Scientist: The target is the Protein NO VEIN C-terminal domain-containing protein from Macrococcus caseolyticus, possibly just one domain of it, and the binder is a 63-residue minibinder.

Target sequence: MRLDALGILDNAVIPDKKRVVTIIEGTPSSRVPGEFSRRSPYKRNYIKDTIVNLKTGFSGEQLVMDYEVKRLKKSGYAERIEHVSLTDDSLGYDLLSFEEDGRYRYIEVKTTKFNISSSGSYYISANELKCAQNKNYWIYYVVDVESDNPKLYLMKNPFKDKQIHLEPISYKVNFKL

Starting binder: MIPLRKYTNRELARMSLADLERLIAQVTDPIYLVKLEMQYYANERQQRWRARRAARRSGRRGR

Co-folded model of the target and the binder:
């Protein structure tokens, strides 16, 4: 039995051609409300929700990939950008990109379909936070990703900003017997 | 002839588009199917990127 999810390659997820993407540089407000934490504790159709989340994340990663290729076209690094999370999703970042001087830029992509304008939130893993402490780490936040005019926020090292608020969600307990 | 099983992300990234299509045709798990289609798109994009780069380096665009 095949699902219509086989149409993930259509224009709804991977737009046919060009969109106008608004680029916003800088770290957002330190007061980030939990607007994106409106998820219910249990998901009614979690298979469908998982599929939607996979599609949304992939759309954001493709948008960022296209942007980075364009940003680095004249510097010569555009052809060396790697979408590393496709091969190893345990690294704590999605793209291995570059500064114009050739240093690595490690990019994690966070994506929402919602059209927000003033504040946002996203989930981050312990592995991603560890990566942020040790690398030239960036969060690229994609807003309204399925629209004709998505927004892309470029946030350099946001976790070194003391105004960022981290809220613990869960902990893994390990023990020996 | 592509056996039906779960492949690693690295294995999928190395598959040809034809082999991915054969695998996709066999899979019934809807979550895995979405992941395979995402990989198909990514492999297709990378193939087009390589073809464009090869054409520039051959110099045959200028005849």
């Amino acid at each position: 039995m095949r699902l219509d999810a086989l149409g993930i390659l259509d224009n709804a997820v991977i737009p046919d051609k060009k969109r106008v993407v608004t680029i916003i540089e800088g770290t957002p407000s330190s007061r980030v409300p939990g607007e994106f934490s409106r998820r219910s504790p249990y998901k009614r159709n979690y298979i469908k929700d998982t599929i939607v989340n996979l599609k949304t994340g992939f759309s954001g990663e493709q948008l960022v990939m296209d942007y980075e290729v364009k940003r680095l076209k004249k510097s010569g690094y555009a052809e060396r950008i790697e979408h590393v999370s496709l091969t190893d999703d345990s690294l704590g970042y999605d793209l291995l990109s570059f500064e114009e001087d050739g240093r690595y830029r490690y990019i994690e992509v966070k994506t929402t379909k919602f059209n927000i304008s003033s504040s946002g939130s996203y989930y981050i893993s312990a592995n991603e936070l560890k990566c942020a402490q040790n690398k030239n780490y960036w969060i690229y936040y994609v807003v309204d990703v399925e629209s004709d005019n998505p927004k892309l926020y470029l946030m350099k090292n946001p976790f070194k900003d003391k105004q960022i608020h981290l809220e613990p969600i869960s902990y893994k307990v390990n023990f020996k017997l | 002839m592509i056996p039906l099983r779960k492949y690693t992300n690295r294995e999928l990234a190395r598959m040809s588009l034809a082999d991915l299509e054969r695998l996709i045709a066999q899979v019934t798990d809807p979550i895995y199917l979405v992941k395979l289609e995402m990989q198909y798109y990514a492999n297709e994009r990378q193939q087009r990127w390589r073809a464009r780069r090869a054409a520039r380096r051959s110099g045959r665009r200028g005849r």

What is the site like?

Colleague: It is largely helical. The target offers a hydrophobic stretch that includes L6, I8, L9, I14, I47, I51, L54 and F58, along with M65, V69 and L86 and polar residues such as Q62 and E79. The binder lays its third helix along this surface, while its first helix reaches the target around L86 and T87. Every structure and effect we discuss comes from computer prediction rather than measurement.

Scientist: The starting binder is our baseline, and any design that improves on the baseline replaces it. What does Y41V do? The tyrosine, in helix 3, lies against the target's L9, I14, F58 and Q62.

Colleague: Predicted binding is about the same, so the baseline stays. Valine keeps the target's F58 and picks up L3, while the binder's V34 gains target K55 and its E37 loses target L6. A small hydrophobic side chain apparently serves as well as the ring.

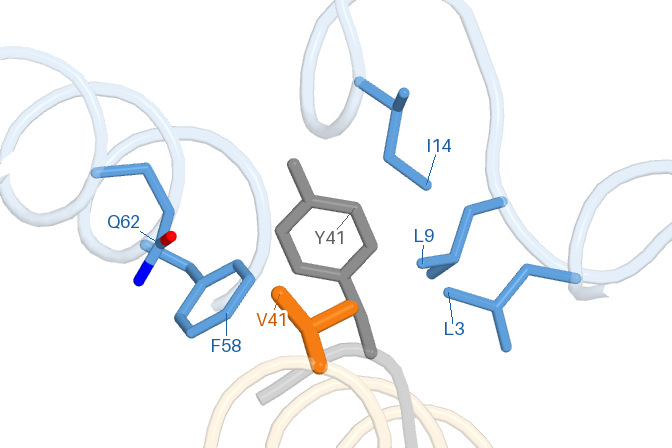
Binder substitution Y41V beside target L3, L9, I14, F58 and Q62, with the old side chain gray, the new one orange and target residues blue. Here and below, any dashes link polar atoms that lie close in one sampled model; the text follows the consensus of the predictions, so the two can differ.

Scientist: And P30E? That proline in helix 3 only grazes the target's I47 and I51.

Colleague: Computed binding goes down, and the binder has no reliable placement. A charge may be unwelcome beside two isoleucines, or the proline may help shape the start of the helix.

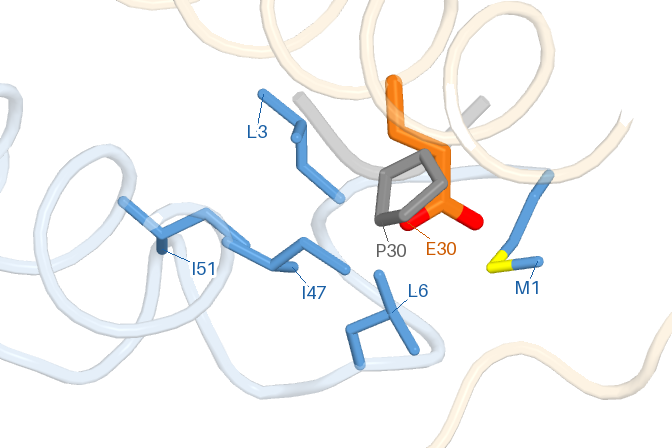
P30E with target M1, L3, L6, I47 and I51.

Scientist: What about P30D, a shorter acid next to the same isoleucines?

Colleague: The predicted effect is negative, again with an uncertain pose. Shortening the side chain does not rescue an acid here.

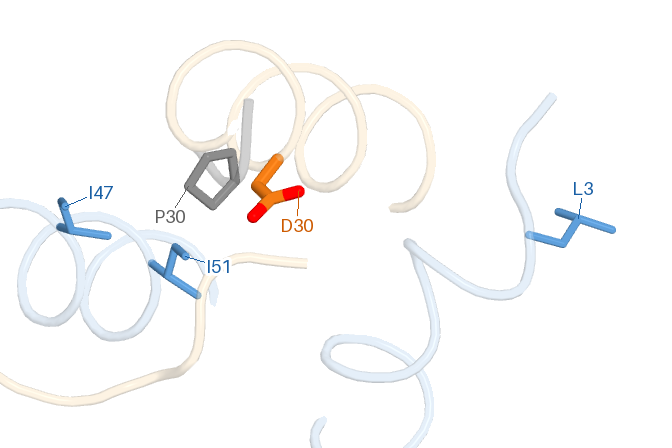
P30D with target L3, I47 and I51.

Scientist: P30Y puts an uncharged ring in place of that lightly touching proline. How does it fare?

Colleague: It is expected to be a weaker binder, and its position on the target is unresolved. Charge alone cannot explain all three results, so I infer that proline's compact shape or backbone rigidity matters. P30 stays.

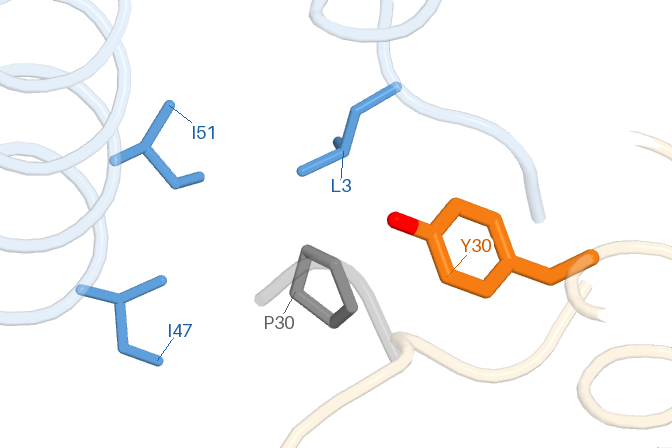
P30Y, laid onto the earlier design's pose, with target L3, I47 and I51.

Scientist: V27Q changes a binder loop residue that has no consistent contact with the target. What happens?

Colleague: Predicted affinity hardly moves. The modelled pose is unreliable, though, so this is only weak evidence that the position is tolerant. The baseline keeps valine.

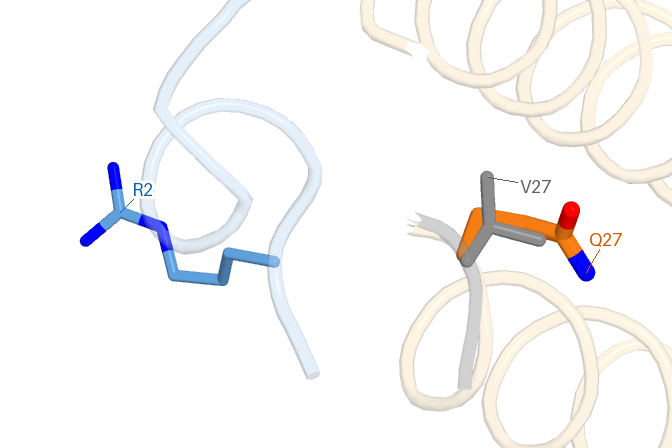
V27Q with target R2.

Scientist: In helix 3, M38 rests on the target's L54 and F58. What about M38W?

Colleague: Predicted binding is weaker, with no dependable pose to inspect. Methionine is unbranched and flexible, and a rigid indole may fit this hydrophobic surface less well.

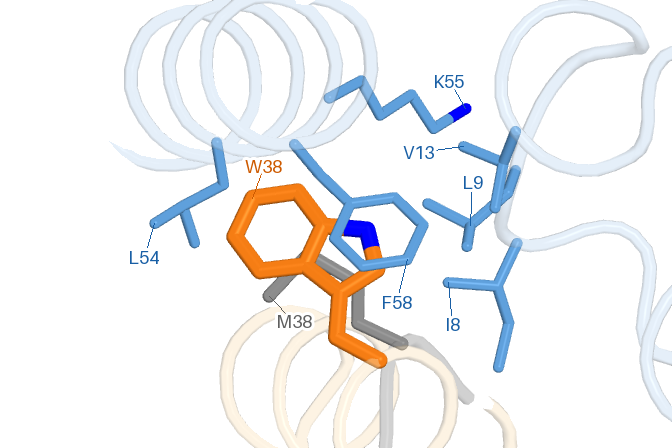
M38W with target I8, L9, V13, L54, K55 and F58.

Scientist: The binder's E37, on the same helix, lies against the target's L6 and I8. What does E37V give?

Colleague: Predicted affinity falls, and the complex is poorly defined. Despite the leucine and isoleucine nearby, greater hydrophobicity is not enough. Valine may be too short, and its branching near the backbone is less favorable in a helix.

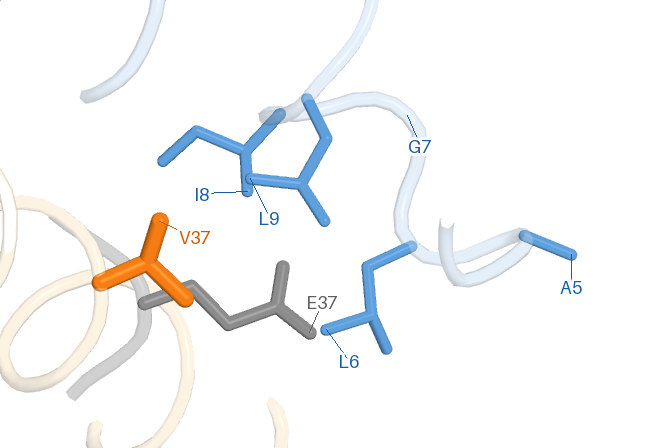
E37V with target A5, L6, G7, I8 and L9.

Scientist: And E37Q, replacing that same glutamate beside target L6 and I8?

Colleague: Computed binding goes up, making this the new baseline. Glutamine contacts the target's L9, and the binder's V34 gains target K55. Taken with the valine result, this suggests that the position benefits from keeping glutamate's length and polarity while shedding a charge near hydrophobic residues.

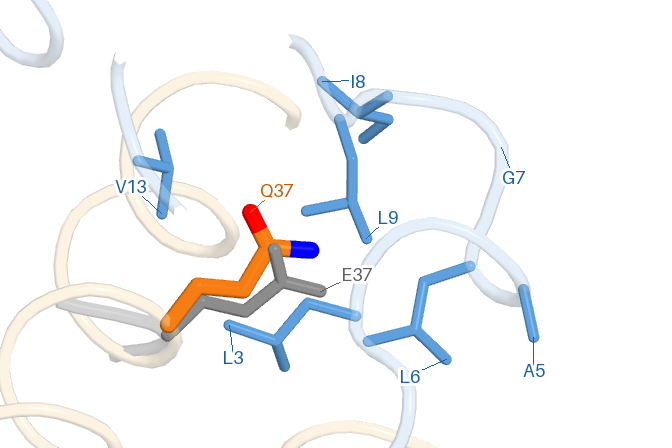
E37Q with target L3, A5, L6, G7, I8, L9 and V13.

Scientist: Farther along helix 3, W49 now touches the target's M65, A78 and E79. What is the effect of W49F?

Colleague: Predicted binding is much stronger, and F49 joins Q37 in the baseline. Phenylalanine sits against the target's M65, V69 and E79. Elsewhere, binder R45 forms a hydrogen bond to target Q62, binder K35 meets target L54, and binder R52 meets target E79. The smaller ring probably lets the helix settle better along the site.

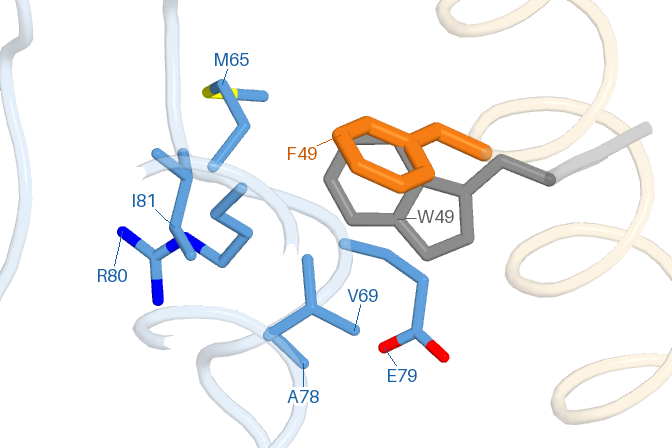
W49F with target M65, V69, A78, E79, R80 and I81.

Scientist: What about F49H+R56E? F49 has those contacts with target M65, V69 and E79, and the binder's R56 makes a salt bridge to E79.

Colleague: Computed binding goes down sharply, and no trustworthy pose emerges. Histidine makes a hydrophobic contact more polar, while glutamate puts a negative charge near the target's acidic E79. Either could hurt, and this design cannot separate them.

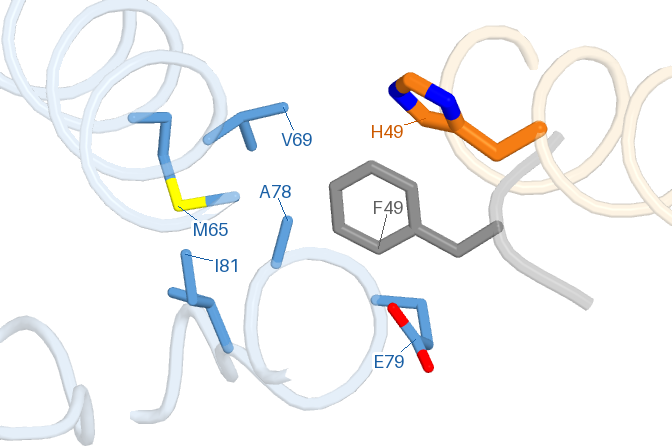
The F49H substitution of F49H+R56E, with target M65, V69, A78, E79 and I81.

Scientist: M38I returns to the methionine on target L54 and F58. How does isoleucine compare?

Colleague: The predicted effect is negative. Isoleucine touches the same pair, and the binder's Q37 and Y40 gain contacts with target L6, the former through a backbone hydrogen bond. However, binder Y41 loses target Q62 and binder R52 loses target E79. With tryptophan also disfavored, methionine's flexibility seems to provide the better fit, and it stays.

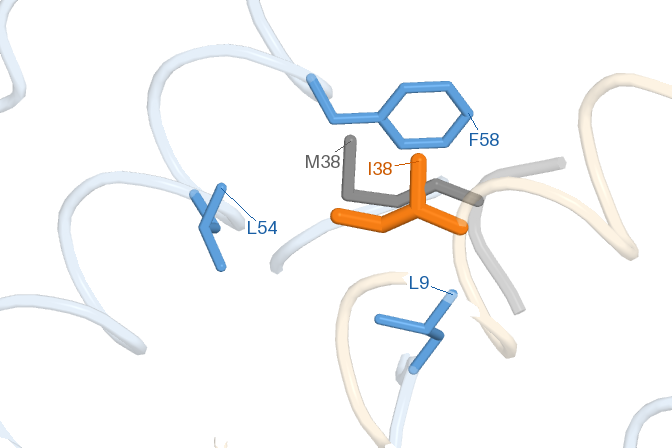
M38I with target L9, L54 and F58.

Scientist: The binder's R53, late in helix 3, leans on the target's E79. What does R53N do?

Colleague: That design is expected to be a weaker binder. Asparagine makes a hydrogen bond to E79, and binder Y40 gains target L3. But the binder's R45 loses its hydrogen bond to target Q62, and its F49 and R52 lose target M65 and E79, respectively. A long, positive side chain may hold this end of the helix in place better.

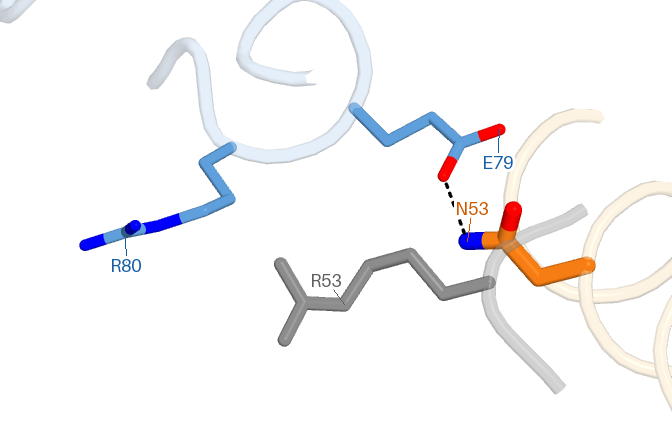
R53N with target E79 and R80.

Scientist: And T8S, in a binder loop where the threonine makes no lasting contact with the target?

Colleague: Predicted binding is essentially unchanged. Serine makes no lasting contact either, as one might expect of a conservative substitution away from the interface. The baseline retains T8.

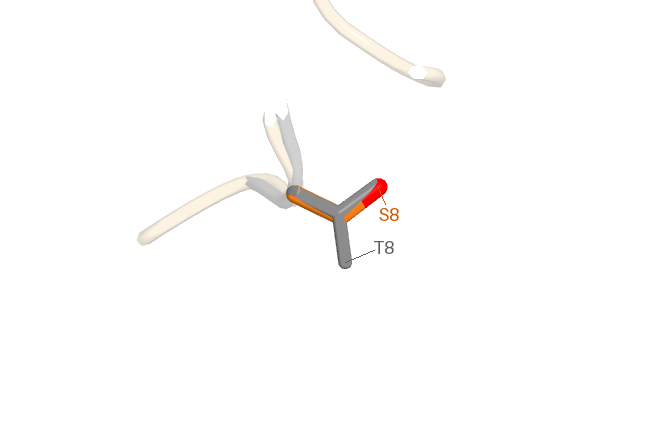
T8S, with no target residue close enough to be drawn.

Scientist: Y40 in helix 3 just brushes the target's R2. What comes of Y40N?

Colleague: Predicted affinity falls steeply, and the binder's placement becomes uncertain. So light a contact does not explain the drop. The tyrosine might support the binder's own fold, and asparagine is a poor helix former, but both explanations are conjecture.

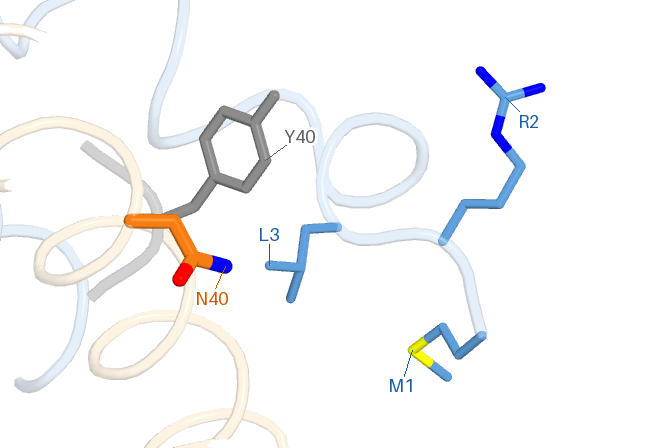
Y40N with target M1, R2 and L3.

Scientist: Its neighbor Q39 makes only glancing contact with the target's L86. What about Q39H?

Colleague: The predicted effect is positive, so H39 enters the baseline. Histidine packs against L86, and binder R53 gains a salt bridge to target E79. The flat ring may offer the leucine a better surface. There are losses too: binder R45's hydrogen bond to target Q62, binder F49's contact with target M65, and binder R52's with target E79. The contacts thus explain the gain only in part.

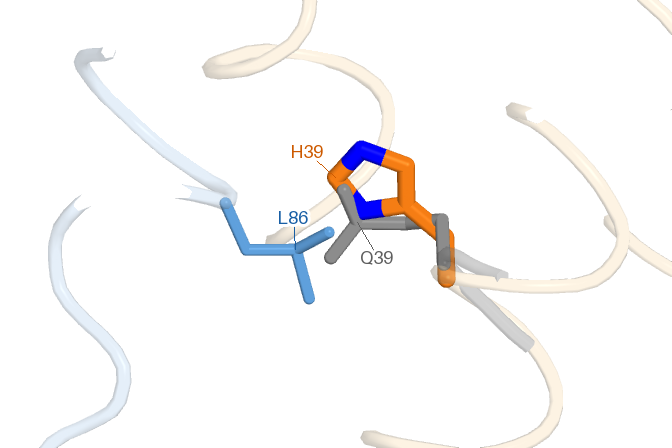
Q39H with target L86.

Scientist: How does N9R+Y41V fare? The binder's N9, in helix 1, touches target T87, and its Y41 now touches target L3, I14, F58 and Q62.

Colleague: Predicted affinity rises, and both substitutions are carried forward. Arginine lies along the target's L86, T87 and D89, with a hydrogen bond to the L86 backbone and a salt bridge to D89. Valine keeps target I14 and F58. The contacts lost with Q39H return, although binder R53's salt bridge goes. Since Y41V alone was neutral earlier, arginine is the likelier contributor, but neither substitution is isolated on this baseline.

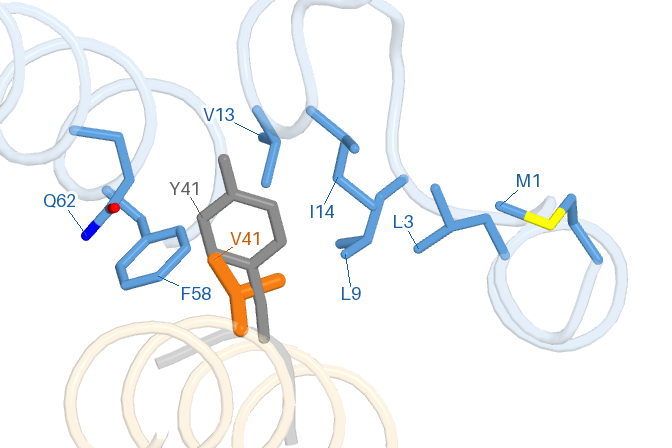
The Y41V substitution of N9R+Y41V, with target M1, L3, L9, V13, I14, F58 and Q62.

Scientist: What about R9W, replacing the arginine that engages target L86, T87 and D89?

Colleague: Predicted binding is far weaker. Tryptophan still touches L86 and T87 and makes a hydrogen bond to D89, but the salt bridge and backbone hydrogen bond are gone. Binder A42 gains target F58, while the binder's R45 and F49 lose target M65 and its R52 loses target E79. Arginine's charge and reach appear to matter more here than a broad packing surface.

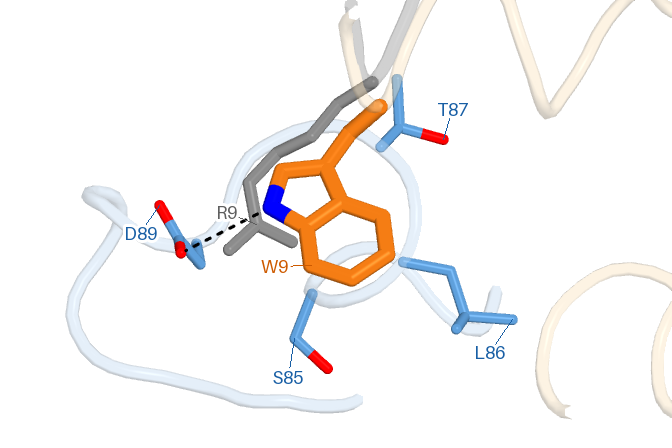
R9W with target S85, L86, T87 and D89.

Scientist: Which design comes out best overall?

Colleague: The one carrying N9R+E37Q+Q39H+Y41V+W49F. It is expected to be a much stronger binder than the starting design, and its interface is predicted with confidence.

Final binder: MIPLRKYTRRELARMSLADLERLIAQVTDPIYLVKLQMHYVANERQQRFRARRAARRSGRRGR

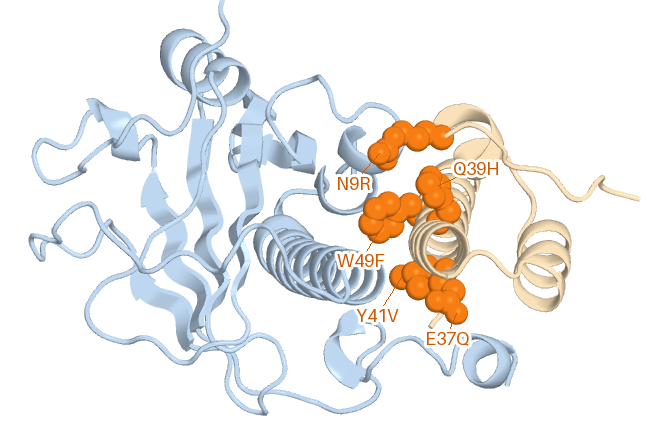
The whole final complex, with the target pale blue, the binder pale orange and the side chains that differ from the start as orange spheres.

Scientist: So what does this target want from a binder?

Colleague: The predictions favor a helix with well-fitted hydrophobic side chains along the site. The binder's I31, L33 and V34 cover the target's I8, I47, I51 and L54, though no substitution probes them. Flexible M38 meets target F58, where either valine or tyrosine serves at binder position 41. At position 49, phenylalanine suits target M65 and V69 much better than tryptophan. Long, neutral glutamine is preferred at 37, beside target I8 and L9, and histidine at 39, near target L86.

Around that core, the predictions favor arginines facing the target's acids. Binder R9 pairs with target D89, and binder R53 and R56 engage target E79. Binder R45, never varied, reaches target Q62 and D66.

They also favor keeping the binder's P30 and Y40, although light contacts make both look dispensable. The changes to avoid are acids or tyrosine at 30, valine at 37, tryptophan or isoleucine at 38, asparagine at 40 or 53, tryptophan at 9, and the combination F49H+R56E.